# Side-chain requirements for a minibinder against a DUF1488 protein

A lone tryptophan, set in a helix, is the most distinctive residue of the site considered here on a DUF1488 domain-containing protein from Cupriavidus. The binder is a 74-residue miniprotein, and each round applies mutations to the best version so far, called the working design. All structures and changes in binding are computational predictions rather than experimental observations.

Target sequence: MPSEEAMVYPVGLEVADIDDDIGVQFQYLIGGHNQTFAVSREALEDHFGLALAGFSAPDRNHAILRAFMHGWERIRDAAARSRSVPSNQRIVLKSSDF

Starting binder: SRPTLAEVDRFFAERIERGEIYGKVMRLRFEDGRPVLMGHYRERDENTDNVLTLFFDEDLRLIRADRRSRRLPQ

Structure prediction before any mutation:
């Protein structure tokens, strides 16, 4: 488990490693707190049209972000229903959360 | 038509490799209730430090670009 001094989540939206798989990390305000979230690859595939097939990194990242953008309303609603966690942690939204 | 985020990243690829473009940050913004992806790219040459702000629609196509420049001390 990383220490608080060793764990810093980047600000903003990015394609990132989520539990040894690819996904999208983002920030969203809940209850007055800026909460770090992630959306799993499985959720993007199951609900938001992601299909990866040997893409290069720019093409892969493009497909992932496009799926995220198309799914934003449902992702936002799932994020809004979540309970806050400490700032050194993130909330992973999985396929079952949609 | 307007370039995509992937095409922009390919266009910058060599400059990113050389460190001329760096510090990329993407943020989600909202315009009329619709998501807009805002990308900040930092660019440094010999005499200026620039921030390129690129805005992409829901299909990740560029809709607007701004450039802010500051002259570096010599």
């Amino acid at each position: 488990m990383p220490s608080e001094e060793a764990m810093v989540y980047p600000v903003g939206l990015e394609v990132a490693d989520i539990d040894d798989d690819i996904g999208v990390q983002f920030q969203y305000l809940i209850g007055g707190h800026n909460q770090t979230f992630a959306v799993s690859r499985e959720a993007l595939e199951d609900h938001f049209g992601l299909a990866l097939a040997g893409f290069s990194a720019p093409d892969r990242n493009h497909a992932i972000l496009r799926a995220f953008m198309h799914g934003w309303e449902r992702i936002r609603d799932a994020a809004a229903r979540s309970r806050s966690v400490p700032s050194n942690q993130r909330i992973v939204l999985k396929s079952s959360d949609f | 038509s307007r370039p995509t985020l992937a095409e922009v990243d390919r266009f910058f690829a060599e400059r990113i490799e050389r460190g001329e473009i760096y510090g990329k940050v993407m943020r989600l913004r909202f315009e009329d209730g619709r998501p807009v992806l805002m990308g900040h790219y930092r660019e440094r040459d010999e005499n200026t430090d620039n921030v390129l702000t690129l805005f992409f629609d829901e299909d990740l196509r560029l809709i607007r670009a701004d450039r802010r420049s500051r002259r570096l001390p010599q």

At the outset, binder L28, F30 and P35 lie against target W72, while binder L28, P35 and L37 cover target M69. Binder M26 pairs its backbone with target L13, and binder L60 rests on target H62, L65 and R66.

## Round 1: R to V at position 10

Mutating R to V at position 10 is predicted to destabilize the complex. The arginine, in the binder's first helix, forms a salt bridge with target D59, whereas the short, uncharged valine makes no lasting contact. Binder A6 also leaves target H62, and these losses apparently outweigh new packing between binder R27 and target V11. The starting sequence remains the working design.

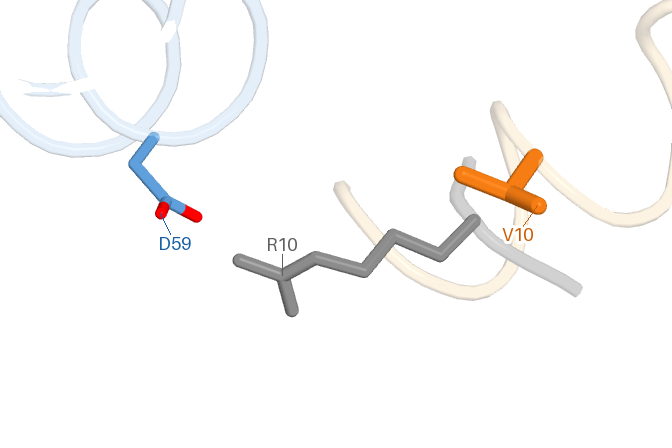
R to V at position 10 near target D59, with the old side chain gray, the new one orange and the target blue. In every panel, a dashed line is a polar contact in that particular model; the discussion ignores those that don't recur across predictions.

## Round 2: L to M at position 5, M to R at 26, E to K at 58

With L to M at position 5, M to R at 26 and E to K at 58, predicted binding is much weaker. No reliable bound arrangement emerges, so only the old contacts offer guidance. Binder L5 grazes the target, E58 bonds to target H70 through its backbone, and M26, on the first strand, lies against target L13 and L65. Placing a charge beside those leucines is a plausible cause, though it is not tested alone. All three mutations are discarded.

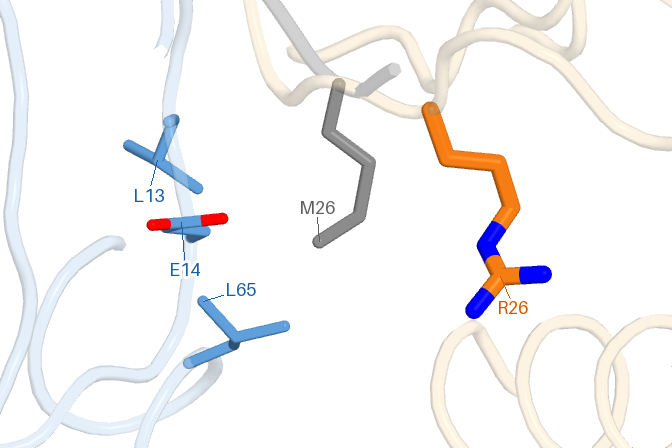
M to R at position 26, superimposed on the earlier pose, with target L13, E14 and L65.

## Round 3: F to E at position 30

The mutation of F to E at position 30 is predicted to stabilize the complex greatly. On the binder's first strand, phenylalanine offers target W72 only packing. Glutamate preserves that contact, accepts a hydrogen bond from the tryptophan and forms a salt bridge with target R76. Satisfying both polar partners probably explains the gain, which comes despite loss of the bridge from binder R10 to target D59. E30 enters the working design.

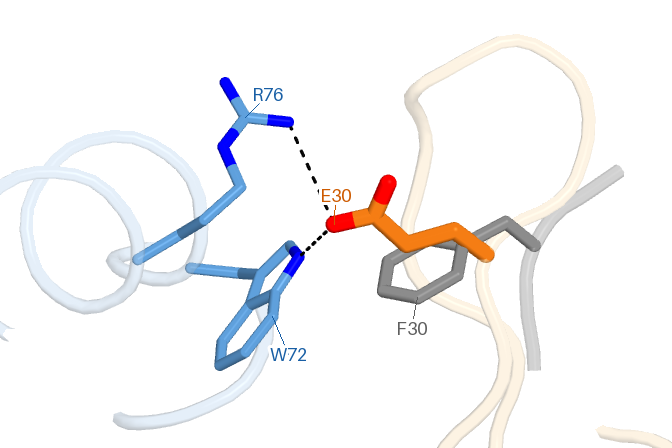
F to E at position 30, with target W72 and R76.

## Round 4: L to F at position 28

Changing L to F at position 28 gives a design far inferior by the score. The ring retains leucine's contacts with target M69 and W72 and also reaches target Y9 and P10. However, binder E30, two places along the strand, loses its hold on target W72 and R76, suggesting that the added bulk displaces it. Contacts gained between the binder's helix and target P58 and D59 do not compensate, and leucine stays.

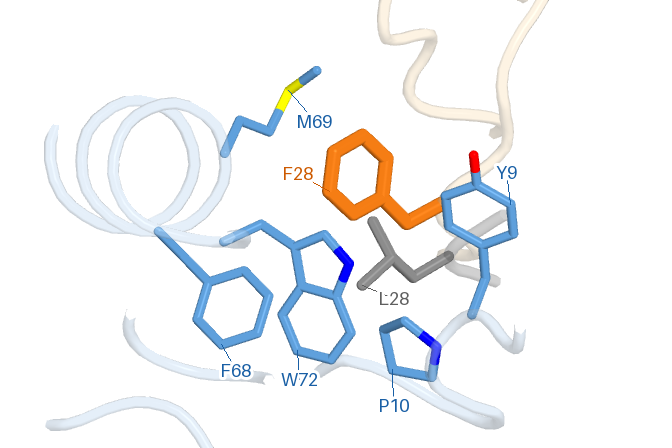
L to F at position 28, with target Y9, P10, F68, M69 and W72.

## Round 5: F to Y at position 11, E to F at 30, L to G at 60

Together, F to Y at position 11, E to F at 30 and L to G at 60 are predicted to destabilize the complex severely. The variant cannot be placed with confidence and is dropped. Binder F11 has no regular target partner, but the other mutations remove the carboxylate facing target R76 and the loop side chain covering target H62, L65 and R66. Because the starting design docks with F30, that reversion is unlikely to be the whole explanation.

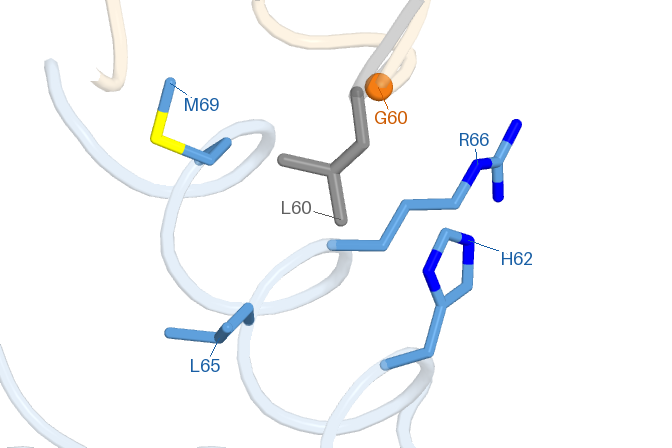
L to G at position 60, overlaid on the earlier pose, with target H62, L65, R66 and M69.

## Round 6: L to V at position 28, R to G at 29, E to A at 58

Predicted binding is stronger after L to V at position 28, R to G at 29 and E to A at 58. Valine, compact and well suited to a strand, meets target F68 as well as M69 and W72. Glycine replaces an unengaged arginine and only brushes target W72. In the loop, alanine keeps the backbone bond to target H70 but packs against target M69 instead of the histidine. Binder E30 adds packing with target R76, while binder A6 and P35 each lose a contact. Smaller side chains may allow a closer fit, though their contributions cannot be separated. All three are carried forward.

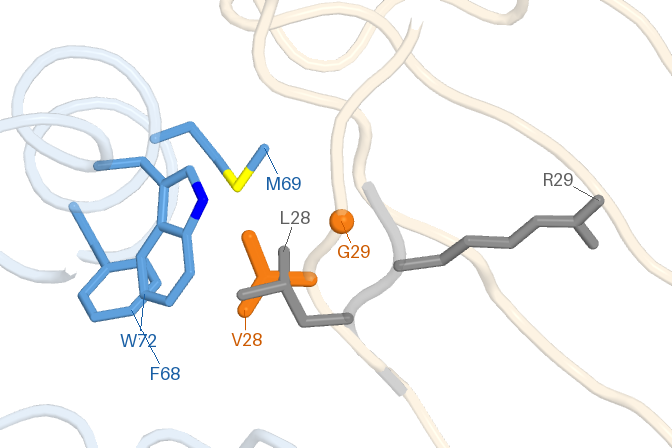
L to V at position 28 and R to G at 29, with target F68, M69 and W72.

## Round 7: E to F at position 30, L to E at 60

Combining E to F at position 30 with L to E at 60 makes predicted binding much weaker. The binder shifts, with F30 lying against target Y9, P10, L13 and W72, and E60 bonding to target H62 and R66. The bridge to target R76 disappears, as do position 60's packing on target L65 and binder M26's pairing with target L13. The new contacts seem to be poor substitutes, and neither mutation is kept.

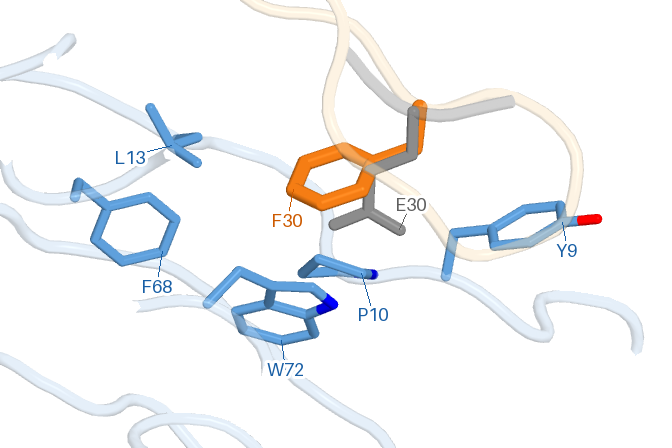
E to F at position 30, with the old binder laid onto the new pose beside target Y9, P10, L13, F68 and W72.

## Round 8: V to G at position 28, E to F at 30, L to N at 60

The variant with V to G at position 28, E to F at 30 and L to N at 60 is far inferior by the score. It yields no trustworthy pose and is set aside. Glycine presumably uncovers target M69 and W72, phenylalanine cannot form the salt bridge with target R76, and asparagine brings a polar group toward target L65. Any of these could contribute.

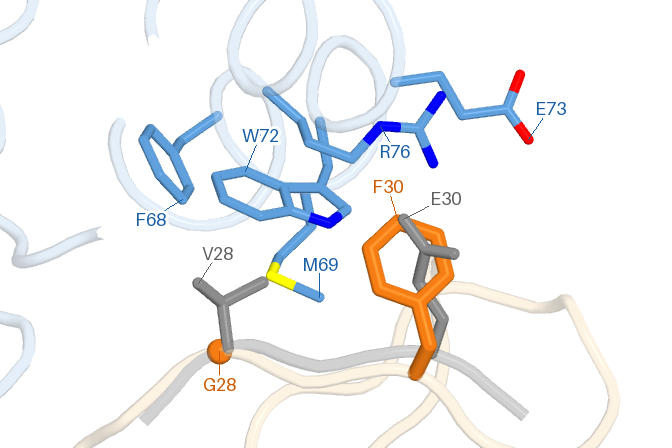
E to F at position 30 and V to G at 28, placed on the earlier pose, with target F68, M69, W72, E73 and R76.

## Round 9: A to S at position 6, D to N at 59

Mutating A to S at position 6 and D to N at 59 leaves predicted binding essentially unchanged. In the helix, serine turns a marginal contact with target H62 into a hydrogen bond. In the loop, asparagine still bonds to target H70 but replaces the salt bridge to target R66 with a hydrogen bond. The effects may cancel, or both may be small. The working design stays as it is.

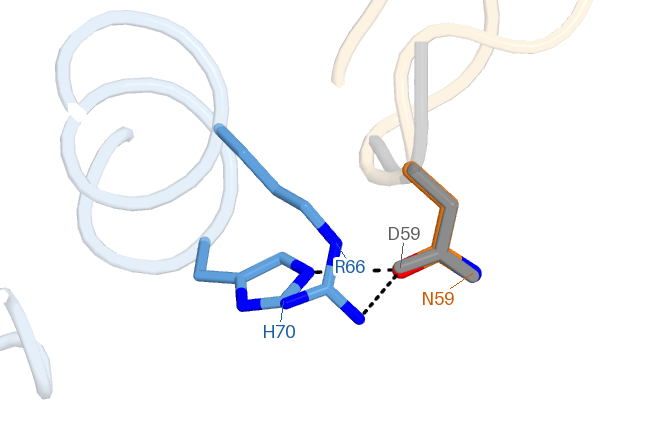
D to N at position 59, with target R66 and H70.

## Round 10: L to W at position 60

On its own, L to W at position 60 is predicted to destabilize the complex severely. Leucine fits against target H62, L65 and R66, whereas tryptophan gives no dependable docking. Since both are hydrophobic, the likely difficulty is the size and shape of the indole ring. Leucine is retained.

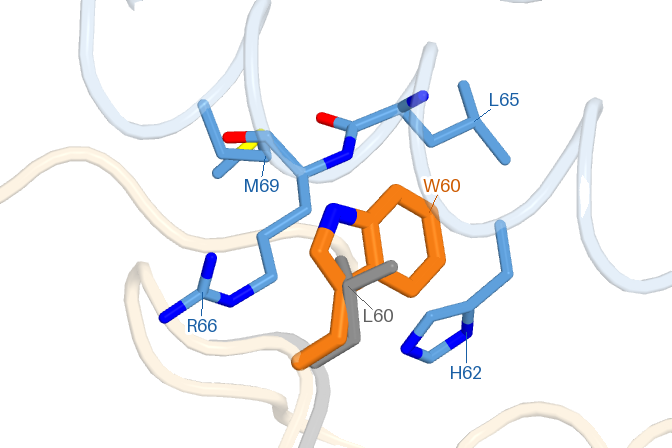
L to W at position 60, superimposed on the earlier pose, with target H62, L65, R66 and M69.

## Round 11: V to L at position 28, E to K at 30, A to K at 58

Much weaker predicted binding follows V to L at position 28, E to K at 30 and A to K at 58. Leucine gains contacts with target Y9 and P10, but binder K30 touches only target Y9, abandoning W72 and R76. Binder K58 keeps the backbone bond to target H70 and loses target M69. Charge reversal near target R76 is a reasonable suspect, although the mutations act together. None is adopted.

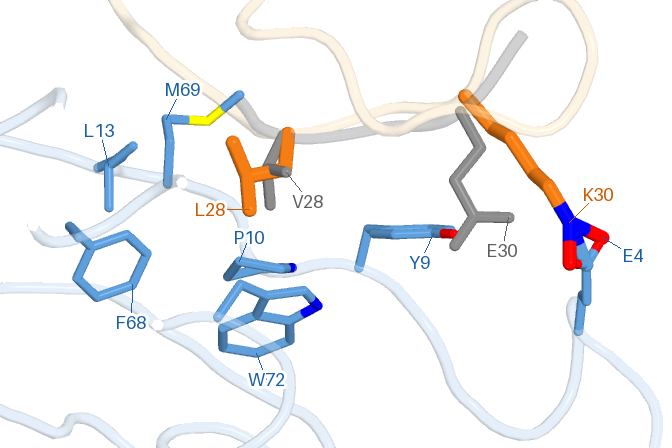
V to L at position 28 and E to K at 30, with the old binder laid onto the new pose beside target E4, Y9, P10, L13, F68, M69 and W72.

## Round 12: V to E at position 36, A to I at 58, D to S at 59

Introducing V to E at position 36, A to I at 58 and D to S at 59 produces a design far inferior by the score. Without a credible pose, the reasons are tentative. Glutamate adds charge where the binder's second strand skirts target M69, isoleucine may crowd that same methionine, and serine cannot form a salt bridge with target R66. The working design is unchanged.

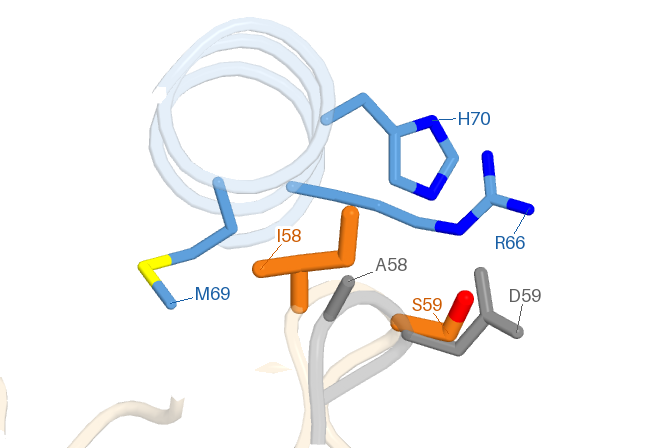
A to I at position 58 and D to S at 59, overlaid on the earlier pose, with target R66, M69 and H70.

## Round 13: D to E at position 66

The mutation of D to E at position 66 is about neutral by the score. Neither acid engages the target from the binder's fourth strand, and a new contact between binder V28 and target L13 brings no evident benefit. Aspartate stays.

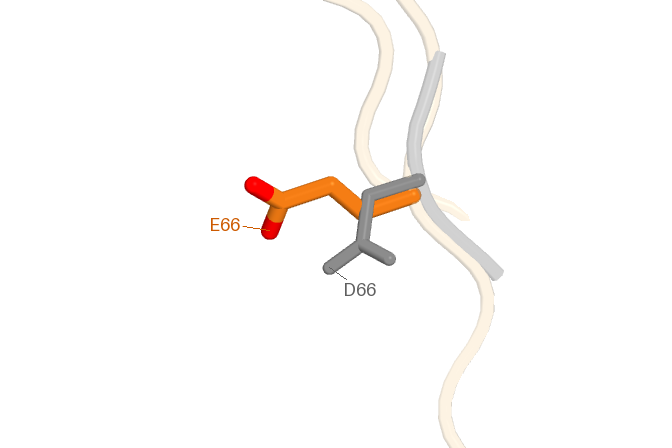
D to E at position 66, with no target residue near enough to draw.

## Round 14: V to T at position 51

Predicted binding is much the same with V to T at position 51. This third-strand position has no persistent target contact in either form, which probably explains its indifference to a hydroxyl group. The mutation is not retained.

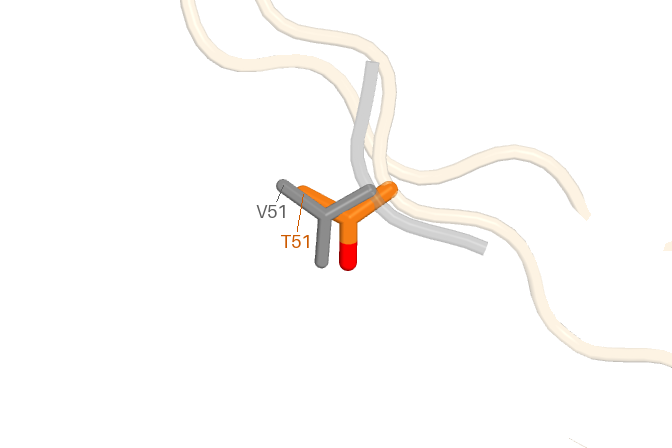
V to T at position 51, with no target residue in drawing range.

## Round 15: E to D at position 7, R to Q at 27

Pairing E to D at position 7 with R to Q at 27 is predicted to stabilize the complex. Arginine only grazes target L13, whereas glutamine lies against target V8 and V11 and bonds to the backbone of target Y9. New backbone hydrogen bonds join binder M26 to target G12 and binder V28 to target Y9, although binder E30 loses its packing against target R76. Extended strand pairing is the likeliest explanation, but an indirect effect of position 7, which makes no steady contact from the helix, cannot be excluded. Both mutations are kept.

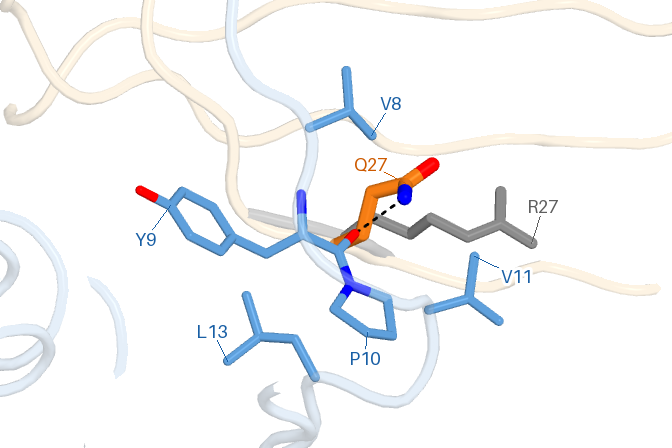
R to Q at position 27, with the old binder laid onto the new pose beside target V8, Y9, P10, V11 and L13.

## Round 16: E to S at position 43, D to E at 49

After E to S at position 43 and D to E at 49, predicted stability is roughly unaltered. Both strand positions remain out of steady contact with the target. Elsewhere, binder V25 gains target V11 and binder M26 loses target L65, apparently with little net effect. Neither mutation is carried forward.

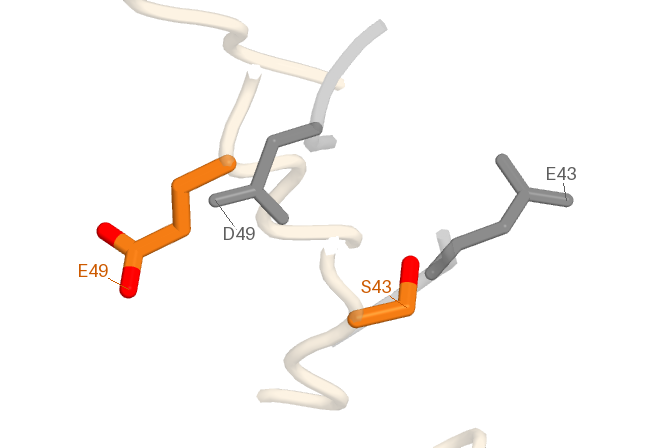
E to S at position 43 and D to E at 49, with no target residue close enough to show.

## The final design

The best design overall comes from round 15 and is far superior to the start by the score, with a confidently modelled interface. Its new residues are D7, Q27, V28, G29, E30 and A58.

Final binder: SRPTLADVDRFFAERIERGEIYGKVMQVGEEDGRPVLMGHYRERDENTDNVLTLFFDADLRLIRADRRSRRLPQ

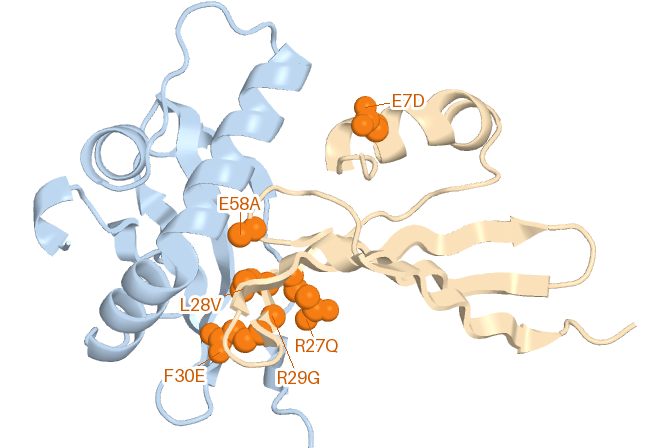
The whole final complex, with the target pale blue, the binder pale orange and side chains that differ from the start as orange spheres.

The predictions favor a binder whose first strand and following loop pair with the target backbone, here through binder M26, V28, E30 and D32. The clearest side-chain preference is glutamate at position 30, serving both target W72 and R76. Position 28 suits a compact aliphatic residue against target M69 and W72, and position 60 suits leucine against target H62, L65 and R66. Less direct evidence, from combined mutations, supports methionine at 26, glutamine at 27, alanine at 58 and aspartate or asparagine at 59.

The predictions disfavor phenylalanine at 28 and tryptophan at 60, and every variant that gives up E30 or L60 fares much worse. Mutations tried away from the interface, at 43, 49, 51 and 66, matter little. Extra contacts appear to be a poor bargain when they cost the binder its polar bonds to target W72 and R76.